The target is a DUF424 family protein from Thermofilum.

Target sequence: MPASNFLVTEGEVSLILRVHREQGYTIVAICDKELLGRTIVQGDLQLHISEEFFAGDEVDAHDVREIAERISTADSVVAFGEKACKALQRIYPSVSEAVVTVGGVPHVQVFRTLIE

Starting minibinder: MSIAEIVLEKAKENSGKKKLKSSKGKSKVIFNFIVSGPPKDLSKSETKELKKVLAKVLKKADPNISDRTLKKIVDIMAIQYSLTGEILFRLVIL

Here is the predicted structure of the unmutated complex.
Amino acid sequence: MPASNFLVTEGEVSLILRVHREQGYTIVAICDKELLGRTIVQGDLQLHISEEFFAGDEVDAHDVREIAERISTADSVVAFGEKACKALQRIYPSVSEAVVTVGGVPHVQVFRTLIE
Amino acid sequence: MSIAEIVLEKAKENSGKKKLKSSKGKSKVIFNFIVSGPPKDLSKSETKELKKVLAKVLKKADPNISDRTLKKIVDIMAIQYSLTGEILFRLVIL
């Protein structure tokens, strides 16, 4: 066991954020850092939080301004984890209505539409 | 079984087992999961069929969805499948 002497804080809130640009769409993938590479199991369902999709920049979950800027042009945001989902809720409060738990892990998928 | 057939089969299972309340002016997720696995290269024909099934499932879940919004969501879901091998339905329309 590593000796963690004092920095076990609620401020250890690293997210991993990845931007995909495909076919003219912007998709942002966000997960709690500790979830990257894990497989979440619920019944027969196995969901892999893949590095190919989620690996990216480390971002502080409390840095709402930076996260909001990073997702400002996103057509869709995919979030896995309590910290990732809460960060997204701070930016888009209505997200709280769509968060679900998969294998004990909060998850949400947001689609941005043009309201004309 | 193609990914499009798997999506359709899972949609039928969920429509009979889970009923989500729809808020006026909001779209709600119909499925808690669909397909998981490694990414797969889809042909143009396979991609077209997947998009057709996704559109059918989404239109049934939200009959008032605009064609523009439907196309956007379907296109993005197909892209996400090509990257992850997974399709997840939890919708929030902002």

Every structure and binding outcome here is a computed prediction, with no affinity measurement behind it.

Trial 1 makes D75→I/Q80→R/V92→N in the starting binder, the first parent. Binder D75 hydrogen-bonds to target Y25, Q80 meets target F53 and Q109, and V92 touches target A98 while pairing backbones with F111. Predicted affinity is lower, so the parent stays. I75 loses the hydrogen bond, R80 adds target V78, and N92 gains bonds to the target's S94 and Q109 backbones. Placing polar asparagine in a largely nonpolar site may cost more than those bonds return.

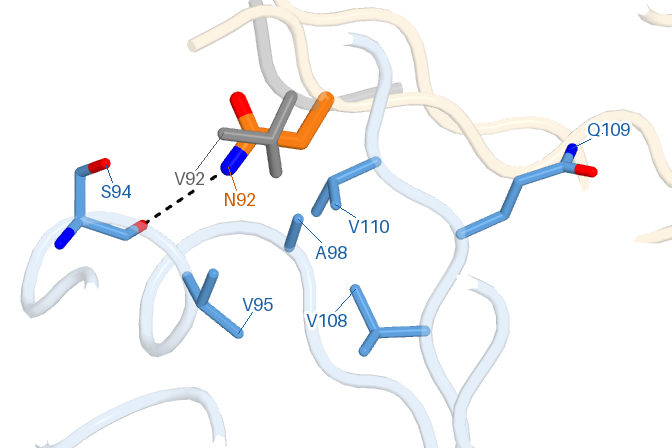
V92→N near target S94, A98 and Q109, with the old side chain gray, the new one orange and target residues blue. These views use one predicted model apiece and draw its polar contacts as dashes; the text follows the consensus of the predictions, so the two can differ.

Trial 2 is F33→I/M77→V/Q80→N. Binder F33 has no steady target contact, M77 grazes target F111, and Q80 hydrogen-bonds to target Q109. The predicted effect is neutral, and nothing is kept. V77 settles against F111, while the shorter N80 only brushes its target neighbours, so a small gain and loss may cancel.

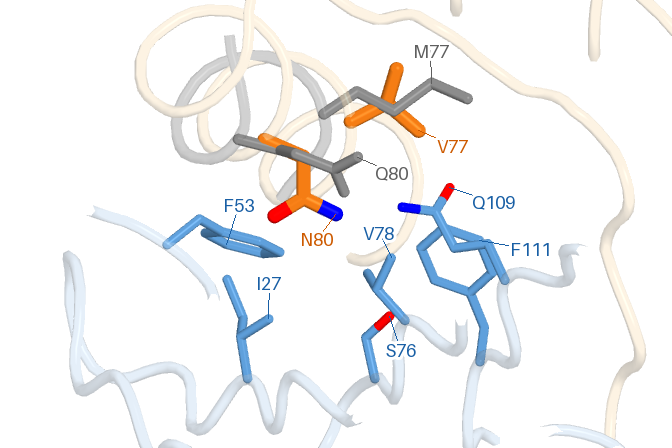
Q80→N and M77→V with target F53, Q109 and F111.

Trial 3 introduces K51→M/I76→Y/L91→P. Binder K51 skims target Q23, I76 nestles among target Y25, I27, D75, S76 and F111, and L91 also touches F111. The set is predicted to diminish binding sharply and is dropped. No reliable bound arrangement emerges, leaving no contacts to interpret. Tyrosine might overfill its site, or proline might disrupt the binder's third strand.

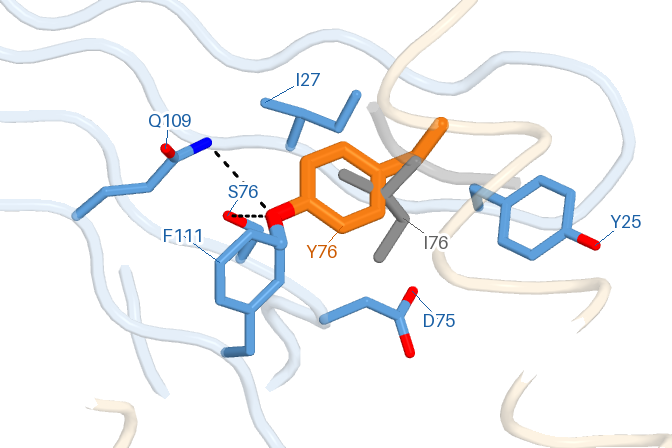
I76→Y among target Y25, I27 and F111.

Trial 4 makes L83→Y in the binder's third helix, where leucine touches target H20 and F53. Predicted affinity is higher, and this becomes the parent. Tyrosine keeps both contacts, reaches target E22 and E52, and hydrogen-bonds to E22. A ring with a polar tip probably suits this mixed aromatic and acidic patch.

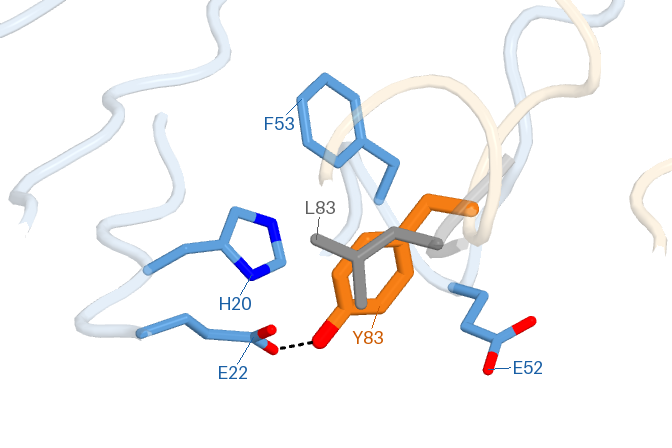
L83→Y with target H20, E22, E52 and F53.

Trial 5 combines S27→Y/I79→Y/Y83→N. Binder S27 hydrogen-bonds to target E97, I79 lies against target E22, Q23 and I27, and Y83 covers the patch just described. The predicted effect is negative, and the parent stands. Y27 adds target S94 and Y79 bonds to target H20, but N83 retains only F53. Losing the ring at 83 plausibly outweighs the additions.

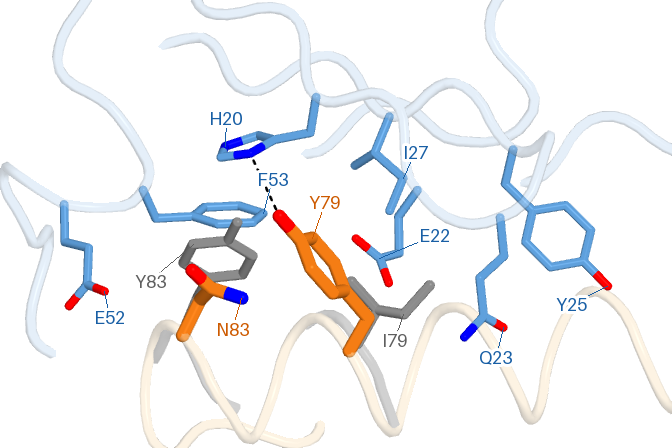
I79→Y and Y83→N near target H20, E22 and F53.

Trial 6 makes L20→V at a first-strand position without steady target contact. Predicted affinity is essentially unchanged, so leucine stays. Valine is equally disengaged, and the contacts that shift elsewhere bring no apparent net benefit.

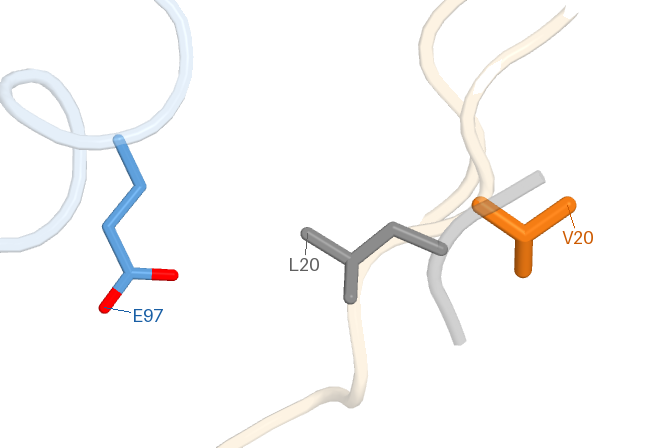
L20→V shown with target E97.

Trial 7, D75→T, replaces the binder aspartate that touches and hydrogen-bonds to target Y25. The predicted effect is negligible, and the mutation is left behind. Threonine rests against Y25 without the bond, suggesting that the bond is dispensable.

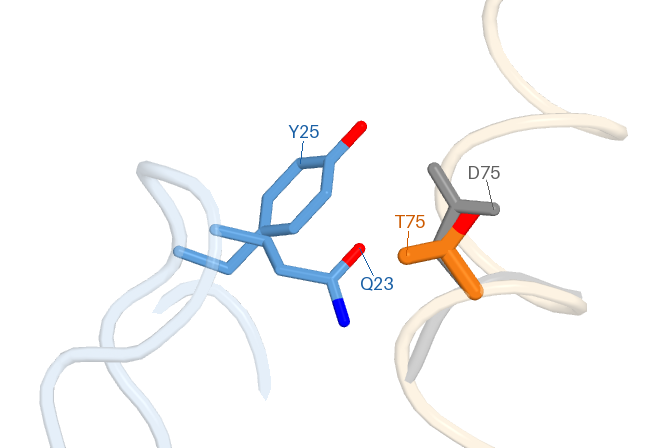
Binder D75→T beside target Q23 and Y25.

Trial 8 is I34→F/I73→R/I93→F. Binder I34 contacts target L45 and L47, while I73 leans on target F111 and I93 grazes it. These mutations are predicted to diminish binding and are discarded. F34 adds target V102 and H107, R73 keeps F111, and F93 meets target T113. However, F111 loses its contact with binder L91 and its backbone bond to V92, so disturbed strand pairing may be responsible.

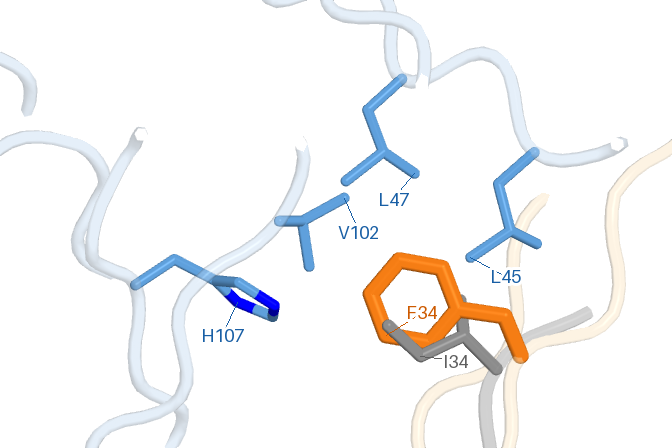
I34→F with target L45, L47, V102 and H107.

Trial 9 brings S82→K/R90→N/L91→F. Binder S82 has no steady target partner, R90 touches target A98 and bonds to its backbone, and L91 contacts target F111. The predicted effect is positive, and all three carry forward. N90 hydrogen-bonds to target A98 and H107 and pairs backbones with Q109, F91 spans target Q109 and F111, and K82 makes no steady contact here. A better-seated third strand is the likely reason, though no mutation is isolated.

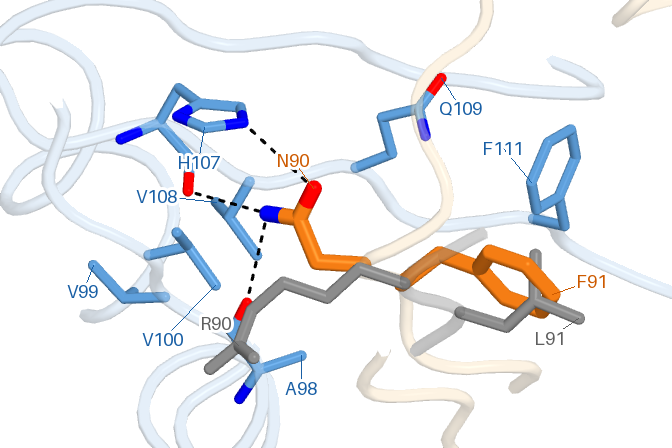
R90→N and L91→F along target A98, H107, Q109 and F111.

Trial 10 makes S23→L/L88→D/V92→L. Binder S23 lacks steady contact, L88 touches target F80, H107 and Q109, and V92 now meets target V95. The combination is predicted to boost binding and becomes the parent. L92 reaches target S94, V95 and V110, D88 hydrogen-bonds to H107, and L23 touches target E97, which also gains a salt bridge from binder K21. Fuller packing and the new polar contacts may share the credit.

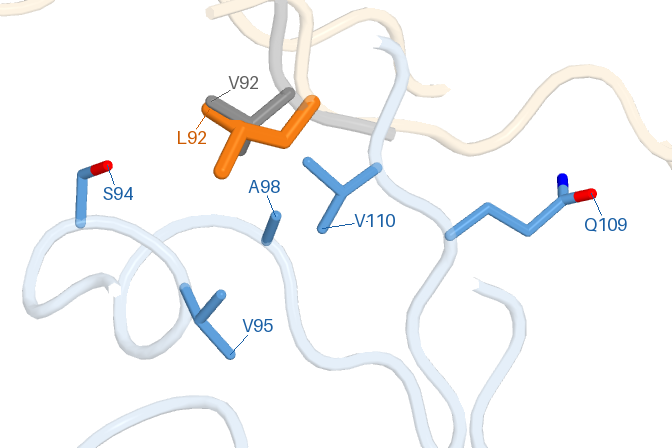
V92→L among target S94, V95 and V110.

Trial 11 is L23→F/R68→Y/L94→M. Binder L23 touches target E97, R68 brushes target I115, and L94 lies against target Y92, V110 and R112. Predicted affinity is lower, and the set is dropped. F23 keeps E97 and Y68 meets target T113, but M94 loses R112 and the binder's K21 salt bridge disappears. Either loss could contribute.

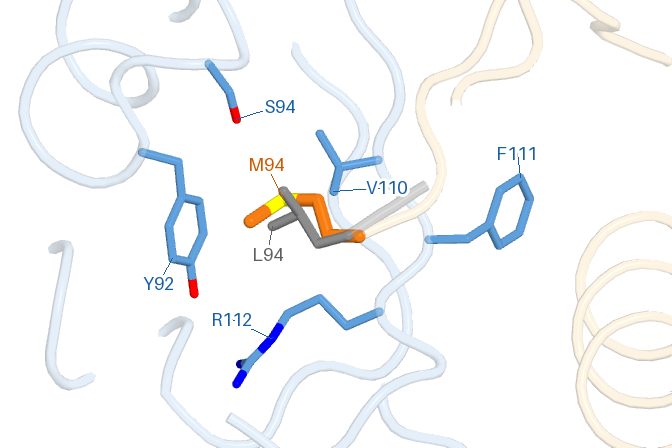
L94→M near target Y92, V110 and R112.

Trial 12 makes S36→T in the binder's second strand, where serine hydrogen-bonds to the target's Q46 backbone. Predicted binding holds level, and serine is retained. Threonine only skims target L45, Q46 and L47, so that bond probably contributes little.

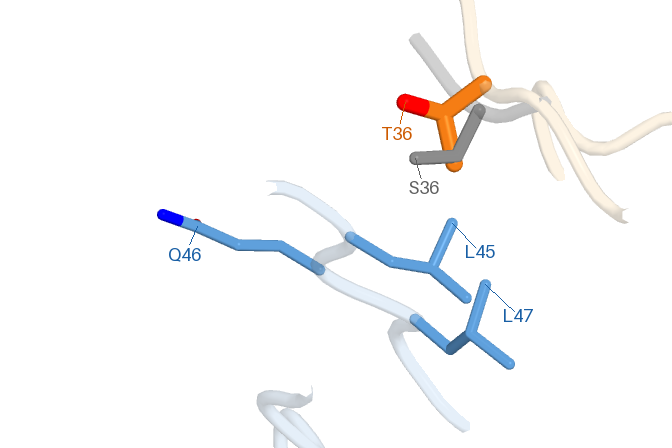
S36→T beside target L45, Q46 and L47.

Trial 13 combines I73→V/E86→Q/L92→V. Binder I73 touches target F111, E86 engages target L47 and H48, and L92 sits among target S94, V95 and V110. The predicted effect is strongly negative, so the parent remains. V73 and Q86 preserve their contacts, while V92 trades S94 and V95 for target A98. Binder K21, V29 and F31 also lose contacts with target E97 or A98. The shorter side chain at 92 may loosen this whole region, although it does not change alone.

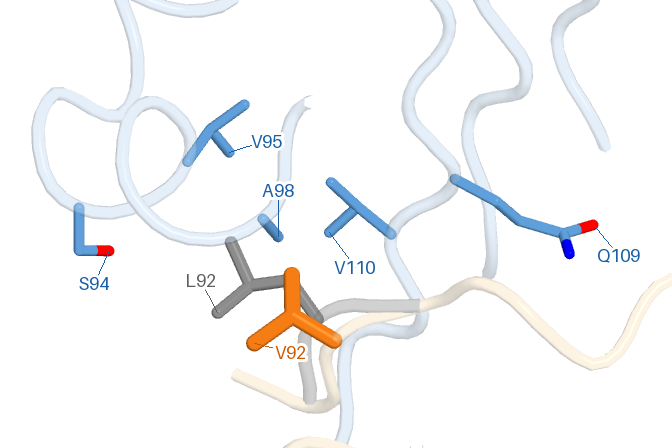
L92→V with target S94, V95, A98 and V110.

Trial 14, K21→N, replaces the first-strand lysine that forms a salt bridge with target E97. It is predicted to diminish binding and is not kept. Asparagine finds no steady partner and no other contact changes, which points to the charge pair as a useful interaction.

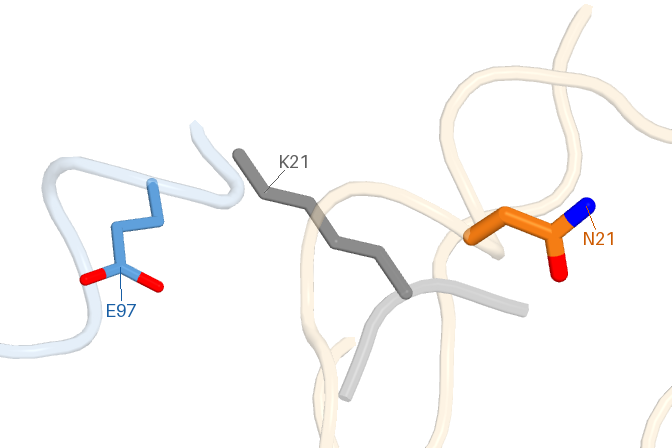
K21→N with target E97.

Trial 15 introduces L23→R/S36→W/K72→Y. Binder L23 touches target E97, S36 bonds to target Q46, and K72 engages target Y25 and R112 while forming a salt bridge with target D75. Predicted affinity is much lower, and all are discarded. R23 pairs with E97 as binder K21 lets go, W36 rests on Q46, and Y72 replaces its predecessor's salt bridge with hydrogen bonds. Losing the original charge pairs and binder D88's backbone bond to target Q109 may explain the drop.

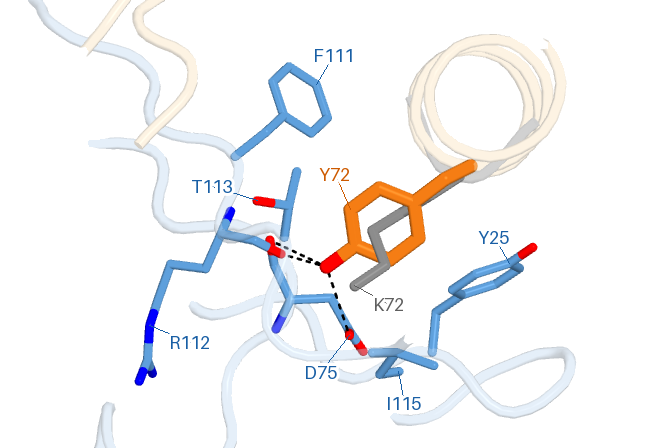
K72→Y near target Y25, D75 and R112.

Trial 16 makes F91→K, where the binder's ring covers target Q109 and F111. The predicted effect is negative, so phenylalanine stays. Lysine keeps only F111, and its flexible, charged chain probably covers this surface less well than a flat ring.

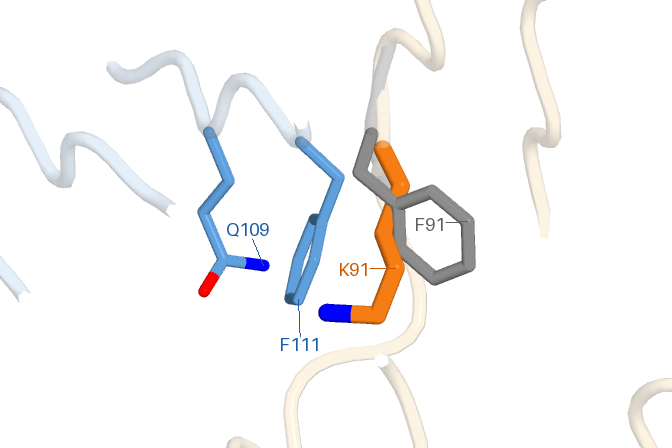
F91→K beside target Q109 and F111.

Trial 17 is K21→V/F91→M/L92→F. Binder K21 pairs with target E97, F91 covers target Q109 and F111, and L92 contacts target S94, V95 and V110. Together they are predicted to diminish binding, and none is kept. F92 adds target A98, but V21 cannot form the salt bridge and M91 loses Q109. Those losses echo trials 14 and 16, so the ring at 92 need not be the cause.

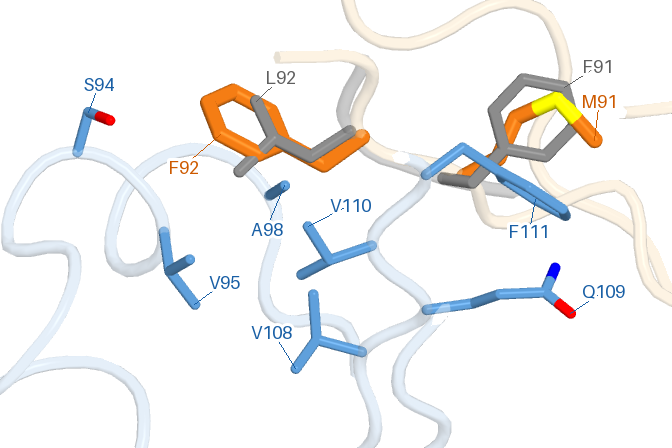
L92→F and F91→M with target V95, A98, Q109 and F111.

Trial 18 makes L23→Y/S36→V/L94→R. Binder L23 meets target E97, S36 bonds to target Q46, and L94 touches target Y92, V110 and R112. Predicted affinity is lower, leaving the parent in place. Y23 keeps E97 and V36 lies against target L45 and L47. R94 brings a positive charge close to R112, making repulsion a plausible cause.

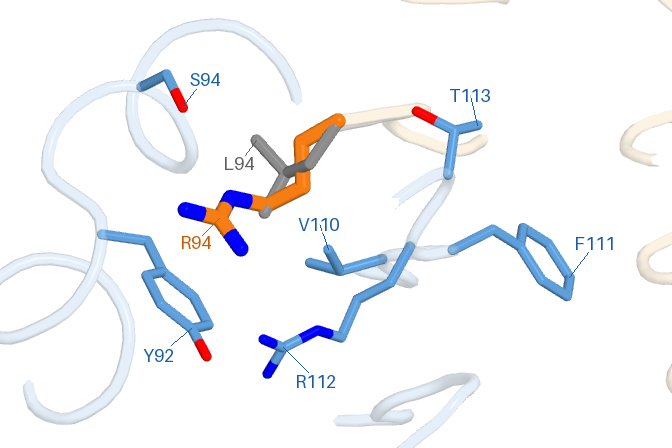
L94→R near target Y92, V110 and R112.

Trial 19 changes the third helix with K71→R/I73→M/Q80→A. Binder K71 grazes target Y25, I73 touches target F111, and Q80 engages target F53 and Q109. The predicted effect is neutral, and the parent is retained. R71 and M73 behave like their predecessors, while A80 loses the Q109 hydrogen bond and scarcely reaches F53. As in trial 2, that bond seems expendable.

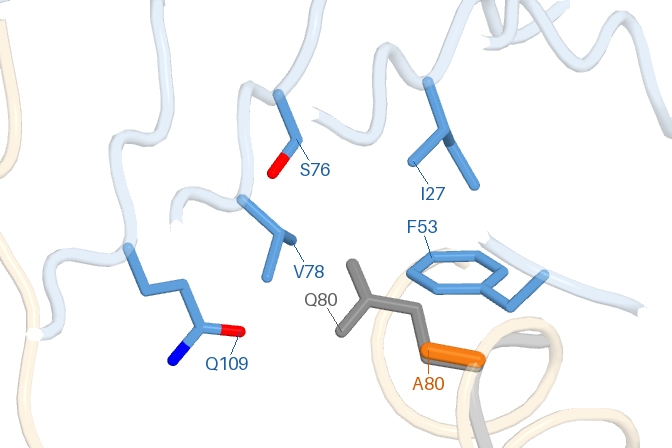
Q80→A with target F53, V78 and Q109.

The best design is the parent from trial 10, carrying S23→L/S82→K/L83→Y/L88→D/R90→N/L91→F/V92→L. Its predicted affinity is far higher than the starting binder's, and its interface is modelled with confidence.

Final sequence: MSIAEIVLEKAKENSGKKKLKSLKGKSKVIFNFIVSGPPKDLSKSETKELKKVLAKVLKKADPNISDRTLKKIVDIMAIQYKYTGEIDFNFLIL

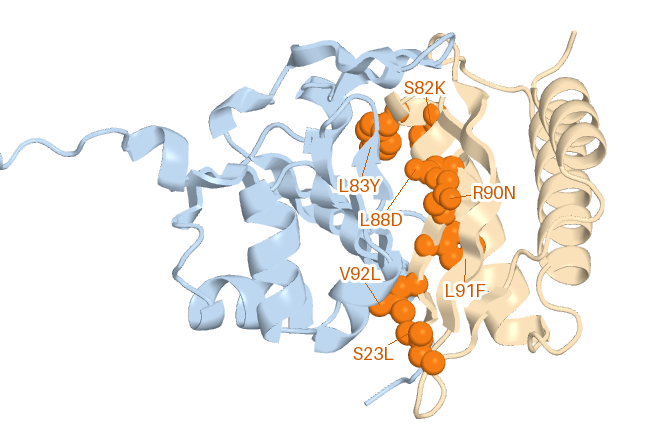
The final complex, with the target pale blue, the binder pale orange and side chains that differ from the start as orange spheres.

The predictions favor a binder whose third strand pairs with the target backbone at Q109, F111 and T113. That strand does best with an aromatic ring at 91 and leucines at 92 and 94, and it accommodates polar D88 and N90. On the binder's third helix, Y83 suits the patch around target H20, E22 and F53, while I76 fills the site by target Y25, I27 and F111. Binder lysines answer the target's acids: K21 with E97, K72 with D75 and, in the final model, K82 with E22. Single mutations support K21, Y83 and F91, whereas the other preferences are inferred from grouped changes and contacts.

The side-chain hydrogen bonds from binder positions 36, 75 and 80 appear optional. The predictions disfavor removing the charge at 21 or the ring at 91 and, less certainly, proline in the pairing strand, tyrosine at 72 or 76, a smaller or polar residue at 92, and a positive charge at 94 beside target R112.